# Side-chain substitutions in a minibinder against a YlbF family regulator

The target is a YlbF family regulator from Archaeoglobi.

Target sequence: MLDVLREKAIALADEITKLEEYVEFLECEKALKEDEVAQQLLMDFQQKQQEFVAKQMSGEFDQDLMNELSEIQSKLSARESVINFIEAYNKLLTTLAEVLDLISERINVNLAEVYRR

Starting binder sequence: SKSRHWILLLKLLIIIDRVGGDFDEGVKKIKEEAEEYAGPSPEVDKLVKAAKKQAKEEGLKTKKARNSALFSLIIHITIVLQ

In silico complex, binder last:
Amino acid sequence: MLDVLREKAIALADEITKLEEYVEFLECEKALKEDEVAQQLLMDFQQKQQEFVAKQMSGEFDQDLMNELSEIQSKLSARESVINFIEAYNKLLTTLAEVLDLISERINVNLAEVYRR
Amino acid sequence: SKSRHWILLLKLLIIIDRVGGDFDEGVKKIKEEAEEYAGPSPEVDKLVKAAKKQAKEEGLKTKKARNSALFSLIIHITIVLQ
């Protein structure tokens, strides 16, 4: 019983990896990872965000740090590699949600409620 | 899980540009993304409520002010969901 279900799950995953949405997502992910400026901006943002949190926990609101974070956000949001990645990710998730909904309907269990990811 | 958090951060940051200074739509989209990521969250609800209250009190008359308020909300939400 479980072996047959496992086989069908693998077959479904194989079909998912053939989707145009999946291939485009992988290409956009690669392009984003190869965008050295975007990667540095992401690392800078994460470091400054943690610094901001630490200061806020000690009672300090660092306005200069907030301004730096806002500037990094503006630069990230304008980068084509970032825009393309998020668009491809959303498109893939829309397709995957449709697959999940189909399965949920057939088994009368809302799989989205069972697994939150 | 860190990559899921990183993706959430990017999705939230892009909302600022997409809503073009529409504070109410921005808050709605930010809350929707946070709930898709982590499910309903009392902490997120409190942050959203506080952001709406502060926006009403300050008026947020410029696009810059509305974007700054959305950005502050995103920072606090990503901290809470970290």
């Amino acid at each position: 019983m479980l072996d047959v279900l496992r086989e069908k799950a693998i077959a479904l995953a194989d079909e998912i990896t053939k989707l145009e949405e999946y291939v485009e997502f992988l290409e956009c992910e690669k392009a984003l990872k190869e965008d050295e400026v975007a990667q540095q901006l992401l690392m800078d943002f994460q470091q400054k965000q943690q610094e901001f949190v630490a200061k806020q926990m000690s009672g300090e609101f660092d306005q200069d740090l907030m301004n730096e974070l806002s500037e990094i956000q503006s630069k990230l949001s304008a980068r084509e590699s970032v825009i393309n990645f998020i668009e491809a990710y959303n498109k893939l998730l829309t397709t995957l949600a449709e697959v999940l909904d189909l399965i949920s309907e057939r088994i009368n269990v809302n799989l989205a409620e069972v697994y939150r990811r | 899980s860190k990559s899921r958090h990183w993706i959430l951060l990017l999705k939230l940051l892009i909302i600022i540009d997409r809503v073009g200074g529409d504070f109410d739509e921005g808050v709605k989209k930010i809350k929707e993304e946070a709930e898709e990521y982590a499910g309903p969250s009392p902490e997120v609800d409190k942050l959203v409520k506080a952001a709406k209250k502060q926006a009403k009190e300050e008026g947020l008359k410029t696009k810059k002010a509305r974007n700054s308020a959305l950005f502050s909300l995103i920072i606090h939400i990503t901290i809470v969901l970290q």

All structures and binding outcomes described here are computed predictions, not laboratory measurements.

## Hydrophobic positions on binder helix 1

How does a design with Leu13 to Asn in the binder compare with the starting sequence?

Result: Predicted affinity decreases. The model cannot place either binder reliably on the target, so contacts offer no explanation. One inference is that this position prefers a hydrophobic side chain to a polar one. The starting sequence remains the baseline, meaning the best design so far, on which each new substitution is made.

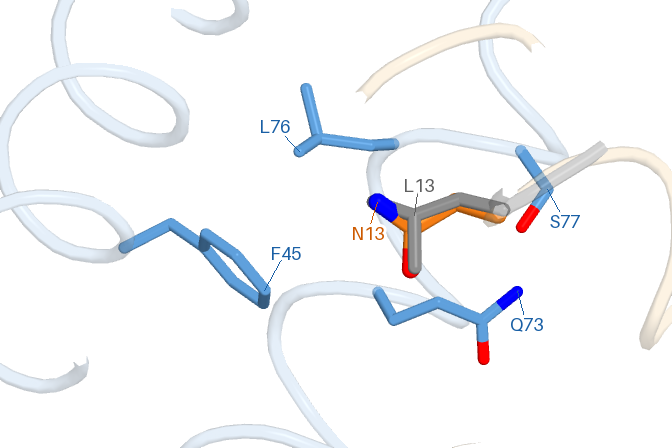
Binder Leu13 to Asn, with the old side chain in gray, the new one in orange, and target Phe45, Gln73, Leu76 and Ser77 in blue. The close-ups each come from a single predicted structure, whose polar contacts are dashed; a bond that most other predictions lack is treated as absent in the text.

What happens with Ile16 to Leu, about one turn along the same helix?

Result: Predicted affinity is essentially unchanged, and the baseline stays. The binder's placement remains uncertain. Isoleucine and leucine are hydrophobic isomers that differ in where they branch, which may be why the exchange matters little.

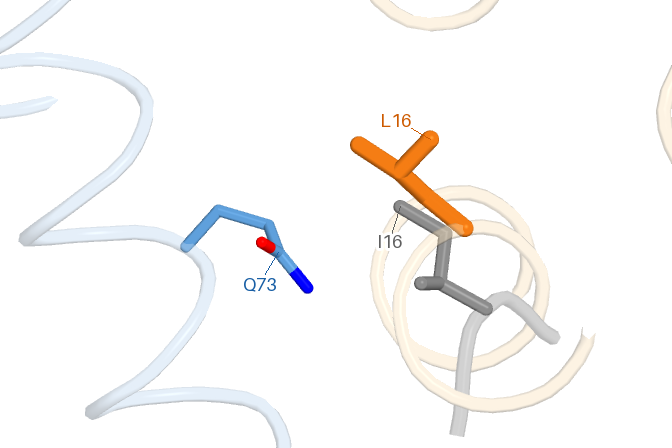
Binder Ile16 to Leu, shown with target Gln73.

How does the binder fare with Ile7 to Lys?

Result: The design is less likely to bind, by the model, so Ile7 is kept. Neither version has a dependable binding geometry from which to read contacts. Putting a charge in place of a hydrocarbon side chain could plausibly disrupt a nonpolar face of the helix.

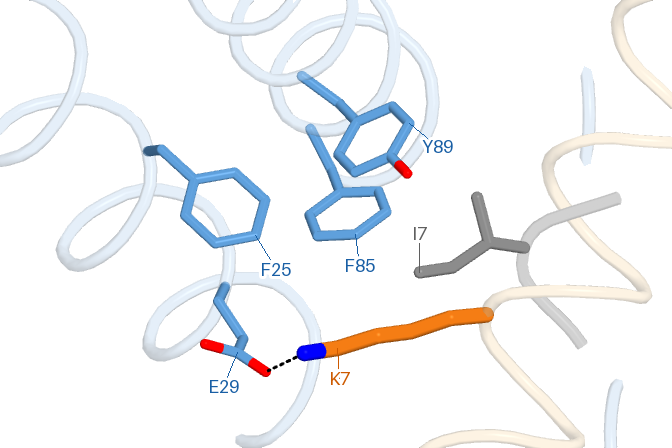
Binder Ile7 to Lys, shown with target Phe25, Glu29, Phe85 and Tyr89.

## Binder helix 4 and the surface around target Met66

What does Ser68 to Gln do in binder helix 4?

Result: Predicted affinity increases, and this design becomes the baseline. With serine, the model gives no trustworthy arrangement of the complex; with glutamine, binder residue 68 rests against target Met66. The longer side chain may reach a surface that serine cannot, although the uncertain starting structure prevents a direct comparison.

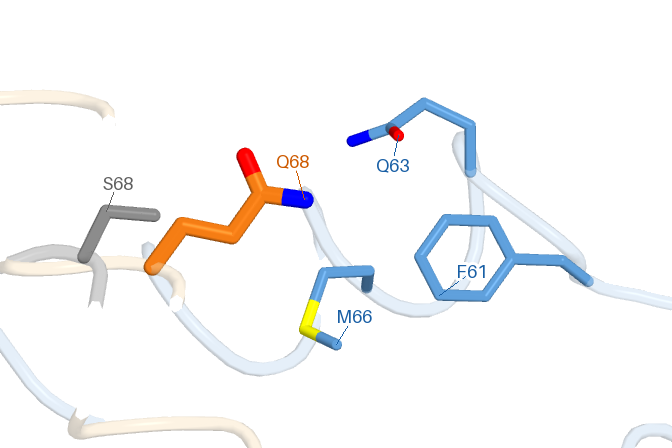
Binder Ser68 to Gln, shown with target Phe61, Gln63 and Met66.

With Gln68 in place, what is the effect of Phe71 to Leu?

Result: There is a large predicted gain, and Leu71 joins Gln68 in the baseline. Leucine touches the same target residues as phenylalanine did: Phe45, Met66, Leu69, Ser70 and Gln73. The differences appear elsewhere. Binder Asp17 gains a hydrogen bond to target Gln73 and contact with Ser77, and binder Gln68 gains a hydrogen bond to target Asn67. Binder Ile75 gives up a backbone hydrogen bond with target Gln49 and its contact with Met66.

A reasonable inference is that the smaller leucine fits this site better than a rigid aromatic ring, letting helices 1 and 4 settle against the target together.

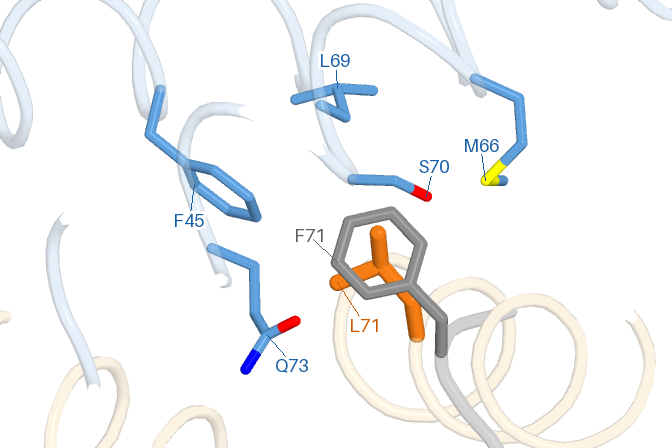
Binder Phe71 to Leu, shown with target Phe45, Met66, Leu69, Ser70 and Gln73.

## Polar surfaces and interface edges

How does Glu35 to Tyr, in binder helix 2, affect the prediction?

Result: The design scores level with the baseline and is not carried forward. Glutamate only grazes target Arg116, and tyrosine finds no lasting partner. An aromatic ring presumably has little to offer so far from the target's surface.

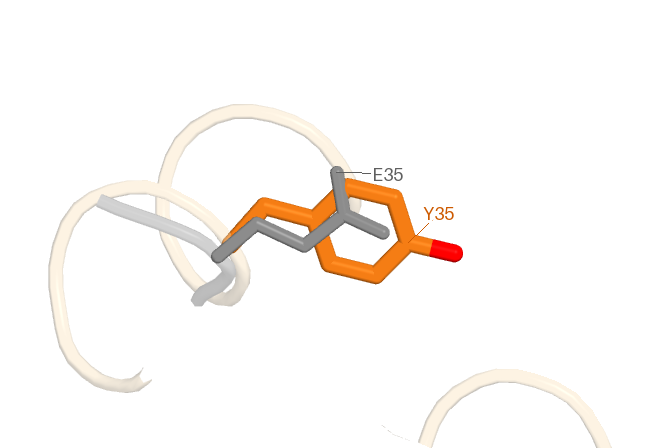
Binder Glu35 to Tyr, with no target residue near enough to be drawn.

What follows from His76 to Leu in binder helix 4?

Result: The substitution is computed to be neutral, and His76 stays. Histidine forms a hydrogen bond with target Gln56, whereas leucine just brushes Val53 and Gln56. Binder Ile79 also loses contact with target Gln50. The hydrogen bond seems to contribute little, perhaps because water can satisfy the same groups.

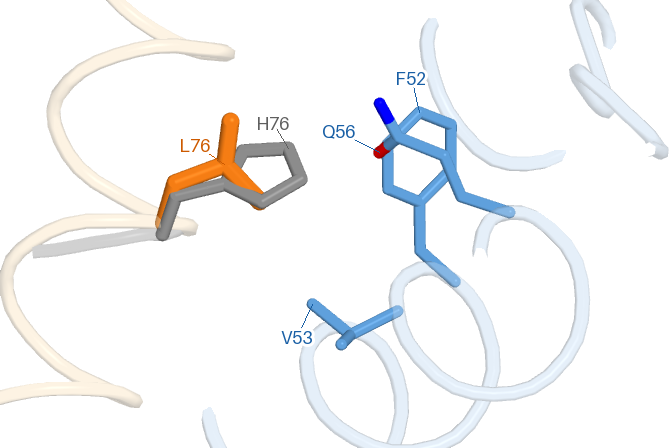
Binder His76 to Leu, shown with target Phe52, Val53 and Gln56.

What about His76 to Asn, a polar substitution at the same position?

Result: Predicted affinity again holds steady, leaving the baseline as it is. Asparagine preserves the hydrogen bond to target Gln56, while the contact between binder Ile79 and target Gln50 is again lost. Since designs with and without the bond fare alike, position 76 appears tolerant.

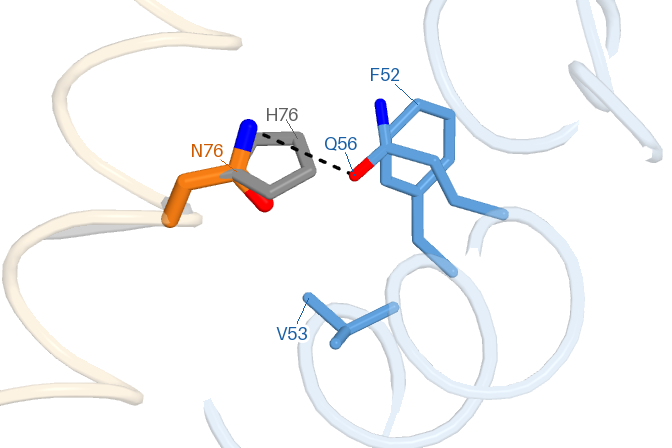
Binder His76 to Asn, shown with target Phe52, Val53 and Gln56.

How does a design with Lys11 to Leu in binder helix 1 compare?

Result: It is about as likely to bind as the baseline, by the model, and Lys11 is retained. Both side chains lie against target Ile86 and Tyr89, but only lysine hydrogen-bonds to Asn90. Lysine's long hydrocarbon stem may already supply the packing that leucine offers.

Elsewhere, binder Leu9 picks up target Gln46, while binder Ile14 and Asp17 lose touch with target Ile86 and Ser77, respectively. The backbone hydrogen bond between binder Glu36 and target Arg116 also disappears.

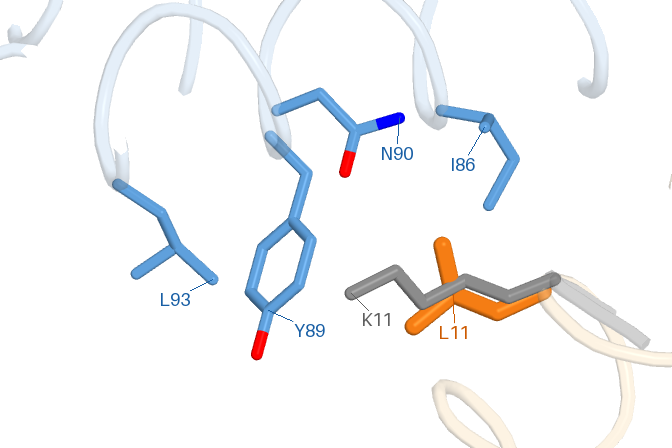
Binder Lys11 to Leu, shown with target Ile86, Tyr89, Asn90 and Leu93.

What is the outcome of Ile79 to Gln, toward the end of binder helix 4?

Result: There is no clear predicted gain or loss, so Ile79 remains. Isoleucine contacts target Gln49, Gln50 and Val53, of which glutamine keeps only Val53. Binder Ile75 trades its contact with target Phe45 for a backbone hydrogen bond with Gln49, and binder Gln82 loses its hydrogen bond to target Gln50. This end of the helix can apparently rearrange at little cost.

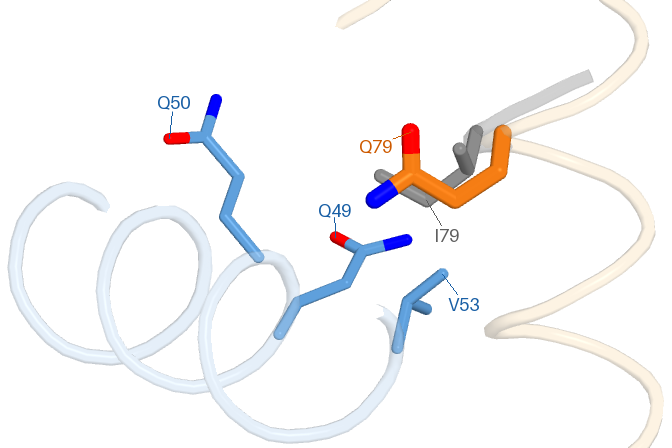
Binder Ile79 to Gln, shown with target Gln49, Gln50 and Val53.

What does the binder substitution Asn67 to Ile do, earlier in that helix?

Result: The design scores about the same as the baseline and is set aside. Asparagine has no persistent contact with the target, and isoleucine only skims target Ser70. Neighboring binder Gln68 loses its hydrogen bond to that serine. The added hydrophobic surface probably stays too exposed to help.

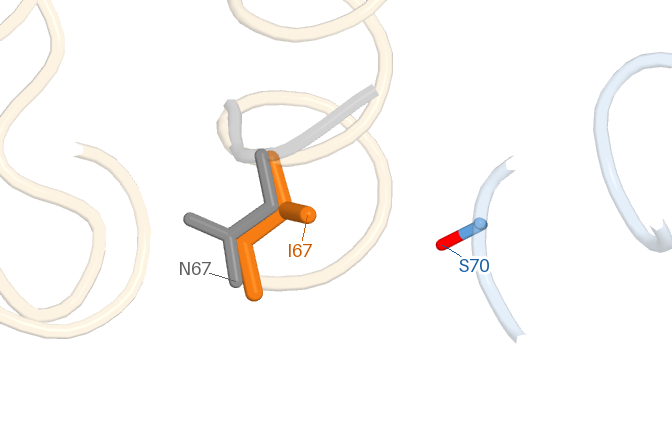
Binder Asn67 to Ile, shown with target Ser70.

## Binder helices 1 and 2, facing target Gln73, Glu87 and Arg116

How does the prediction respond to Ile16 to Val in binder helix 1?

Result: Computed affinity hardly moves, and Ile16 is kept. Valine is one carbon smaller but still meets target Gln73, as isoleucine does. Binder Leu10 loses contact with target Leu42, and binder Glu36 loses its backbone hydrogen bond with target Arg116. Taken with the earlier leucine design, this suggests that several aliphatic shapes serve at position 16.

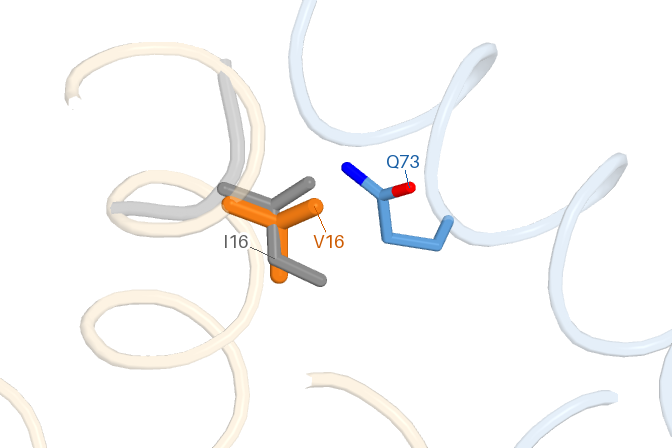
Binder Ile16 to Val, shown with target Gln73.

What happens with Glu36 to Ser in binder helix 2?

Result: The model rates the substitution as neutral, and it is not adopted. Glu36 makes a backbone hydrogen bond with target Arg116, whereas serine has no stable contact. Binder Asp17 also stops packing against target Ser77. The link from helix 2 to the target therefore looks dispensable.

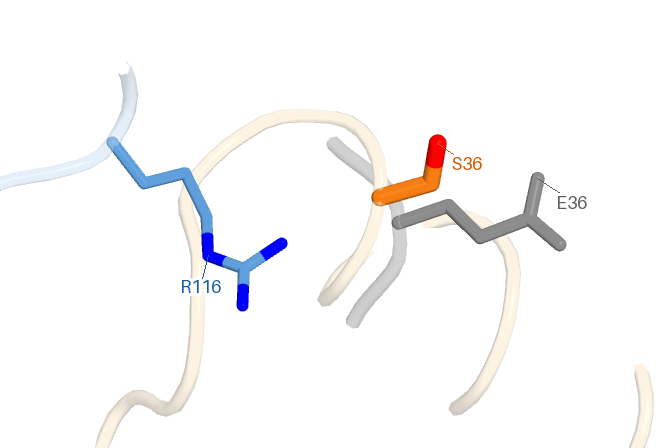
Binder Glu36 to Ser, shown with target Arg116.

Where does a design with Arg18 to Val in binder helix 1 stand?

Result: Its predicted affinity is similar to that of the baseline, which keeps Arg18. Arginine forms a salt bridge with target Glu87, while valine does not consistently reach the target. Binder Leu9 gains contact with target Gln46, and binder Asp17 loses contact with target Ser77. Salt bridges near solvent often add little because both charges are already well hydrated, which may apply here.

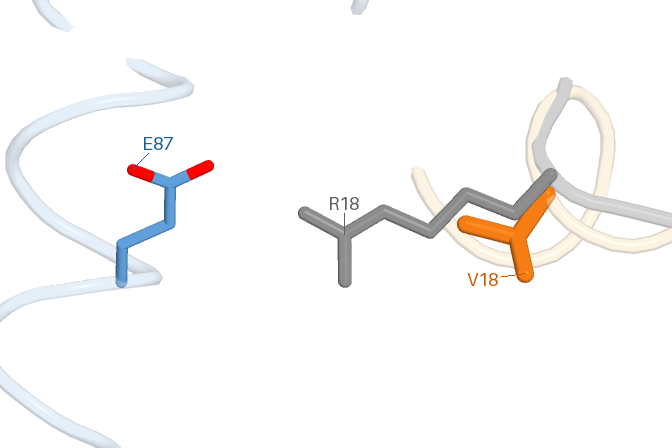
Binder Arg18 to Val, shown with target Glu87.

What is the effect of Leu13 to Lys in the same helix?

Result: The design scores far below the baseline, a large predicted loss, and Leu13 stays. Leucine sits against target Phe45 and Gln73, with backbone hydrogen bonds to Gln73 and Ser77. Lysine keeps these except for the Ser77 bond, and also touches target Leu76. Binder Trp6 and Leu10 lose their respective contacts with target Phe85 and Leu76. Binder Glu36 loses its backbone hydrogen bond with target Arg116, while binder Ile75 gains one with target Gln49.

The likely cost is placing a charge in a largely nonpolar site, which seems to disturb packing along helix 1. Asparagine was also computed to be unfavorable here, consistent with a need for a hydrophobic side chain.

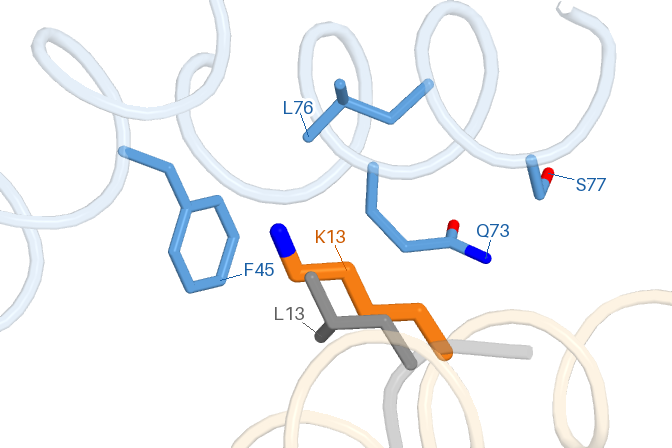
Binder Leu13 to Lys, shown with target Phe45, Gln73, Leu76 and Ser77.

How does the binder fare with Asp17 to Thr, one turn along?

Result: Predicted binding is about the same, so Asp17 is retained. Both residues hydrogen-bond to target Gln73, and threonine forms a hydrogen bond with Ser77 where aspartate simply touches it. A short polar side chain appears sufficient, with or without a charge.

Farther away, binder Ile75 exchanges contact with target Phe45 for a backbone hydrogen bond with Gln49. Binder Glu36 and Ile79 lose their respective links to target Arg116 and Gln50.

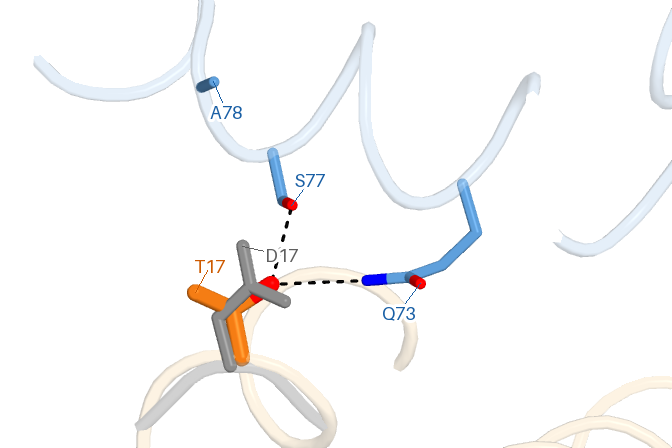
Binder Asp17 to Thr, shown with target Gln73, Ser77 and Ala78.

What does Ile14 to Met do in binder helix 1?

Result: The model finds no appreciable change in affinity, and the baseline stands. Both side chains contact target Ser77, but methionine reaches Ile83 in place of Ile86. Binder Leu9 gains target Gln46, and binder Ile79 loses target Val53. One hydrophobic contact seems to replace another of similar value.

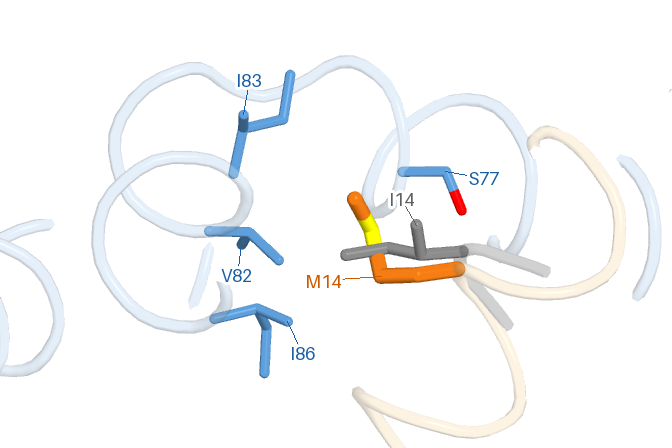
Binder Ile14 to Met, shown with target Ser77, Val82, Ile83 and Ile86.

## The whole interface

The best design overall carries Ser68 to Gln and Phe71 to Leu. It is far more likely to bind than the starting sequence, by the model, and its interface is predicted with confidence.

Final binder sequence: SKSRHWILLLKLLIIIDRVGGDFDEGVKKIKEEAEEYAGPSPEVDKLVKAAKKQAKEEGLKTKKARNQALLSLIIHITIVLQ

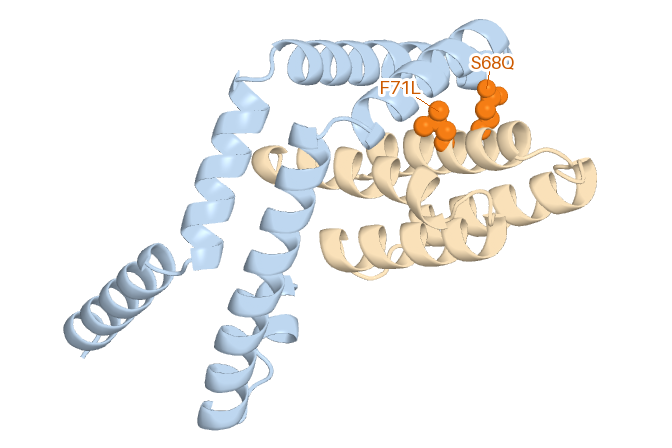
The final complex, with the target in pale blue, the binder in pale orange, and the substituted binder side chains Gln68 and Leu71 as orange spheres.

The predictions favor a binder that presents hydrophobic faces on helices 1 and 4. On helix 1, Trp6, Ile7, Leu10 and Ile14 cover a target patch that includes Leu42, Phe85, Ile86 and Tyr89. Binder Leu9, Leu13, Leu71 and Ile75 converge on target Phe45 from both helices. The roles of Trp6, Leu9, Leu10 and Ile75 rest on modelled contacts alone, since none was substituted.

The clearest predicted preferences are a hydrophobic side chain at binder position 13, leucine over phenylalanine at 71, and glutamine over serine at 68. In the final complex, that glutamine lies against target Met66 and hydrogen-bonds to target Gln63, Asn67 and Ser70. Binder positions 11, 14, 16, 17, 18, 35, 36, 67, 76 and 79 accept the single substitutions tried with little computed effect, even when a hydrogen bond or salt bridge is lost.

Making the edges more hydrophobic brings no predicted gain. The choices the predictions disfavor are lysine at binder position 7, the bulky phenylalanine ring at 71, and a polar or charged side chain at 13.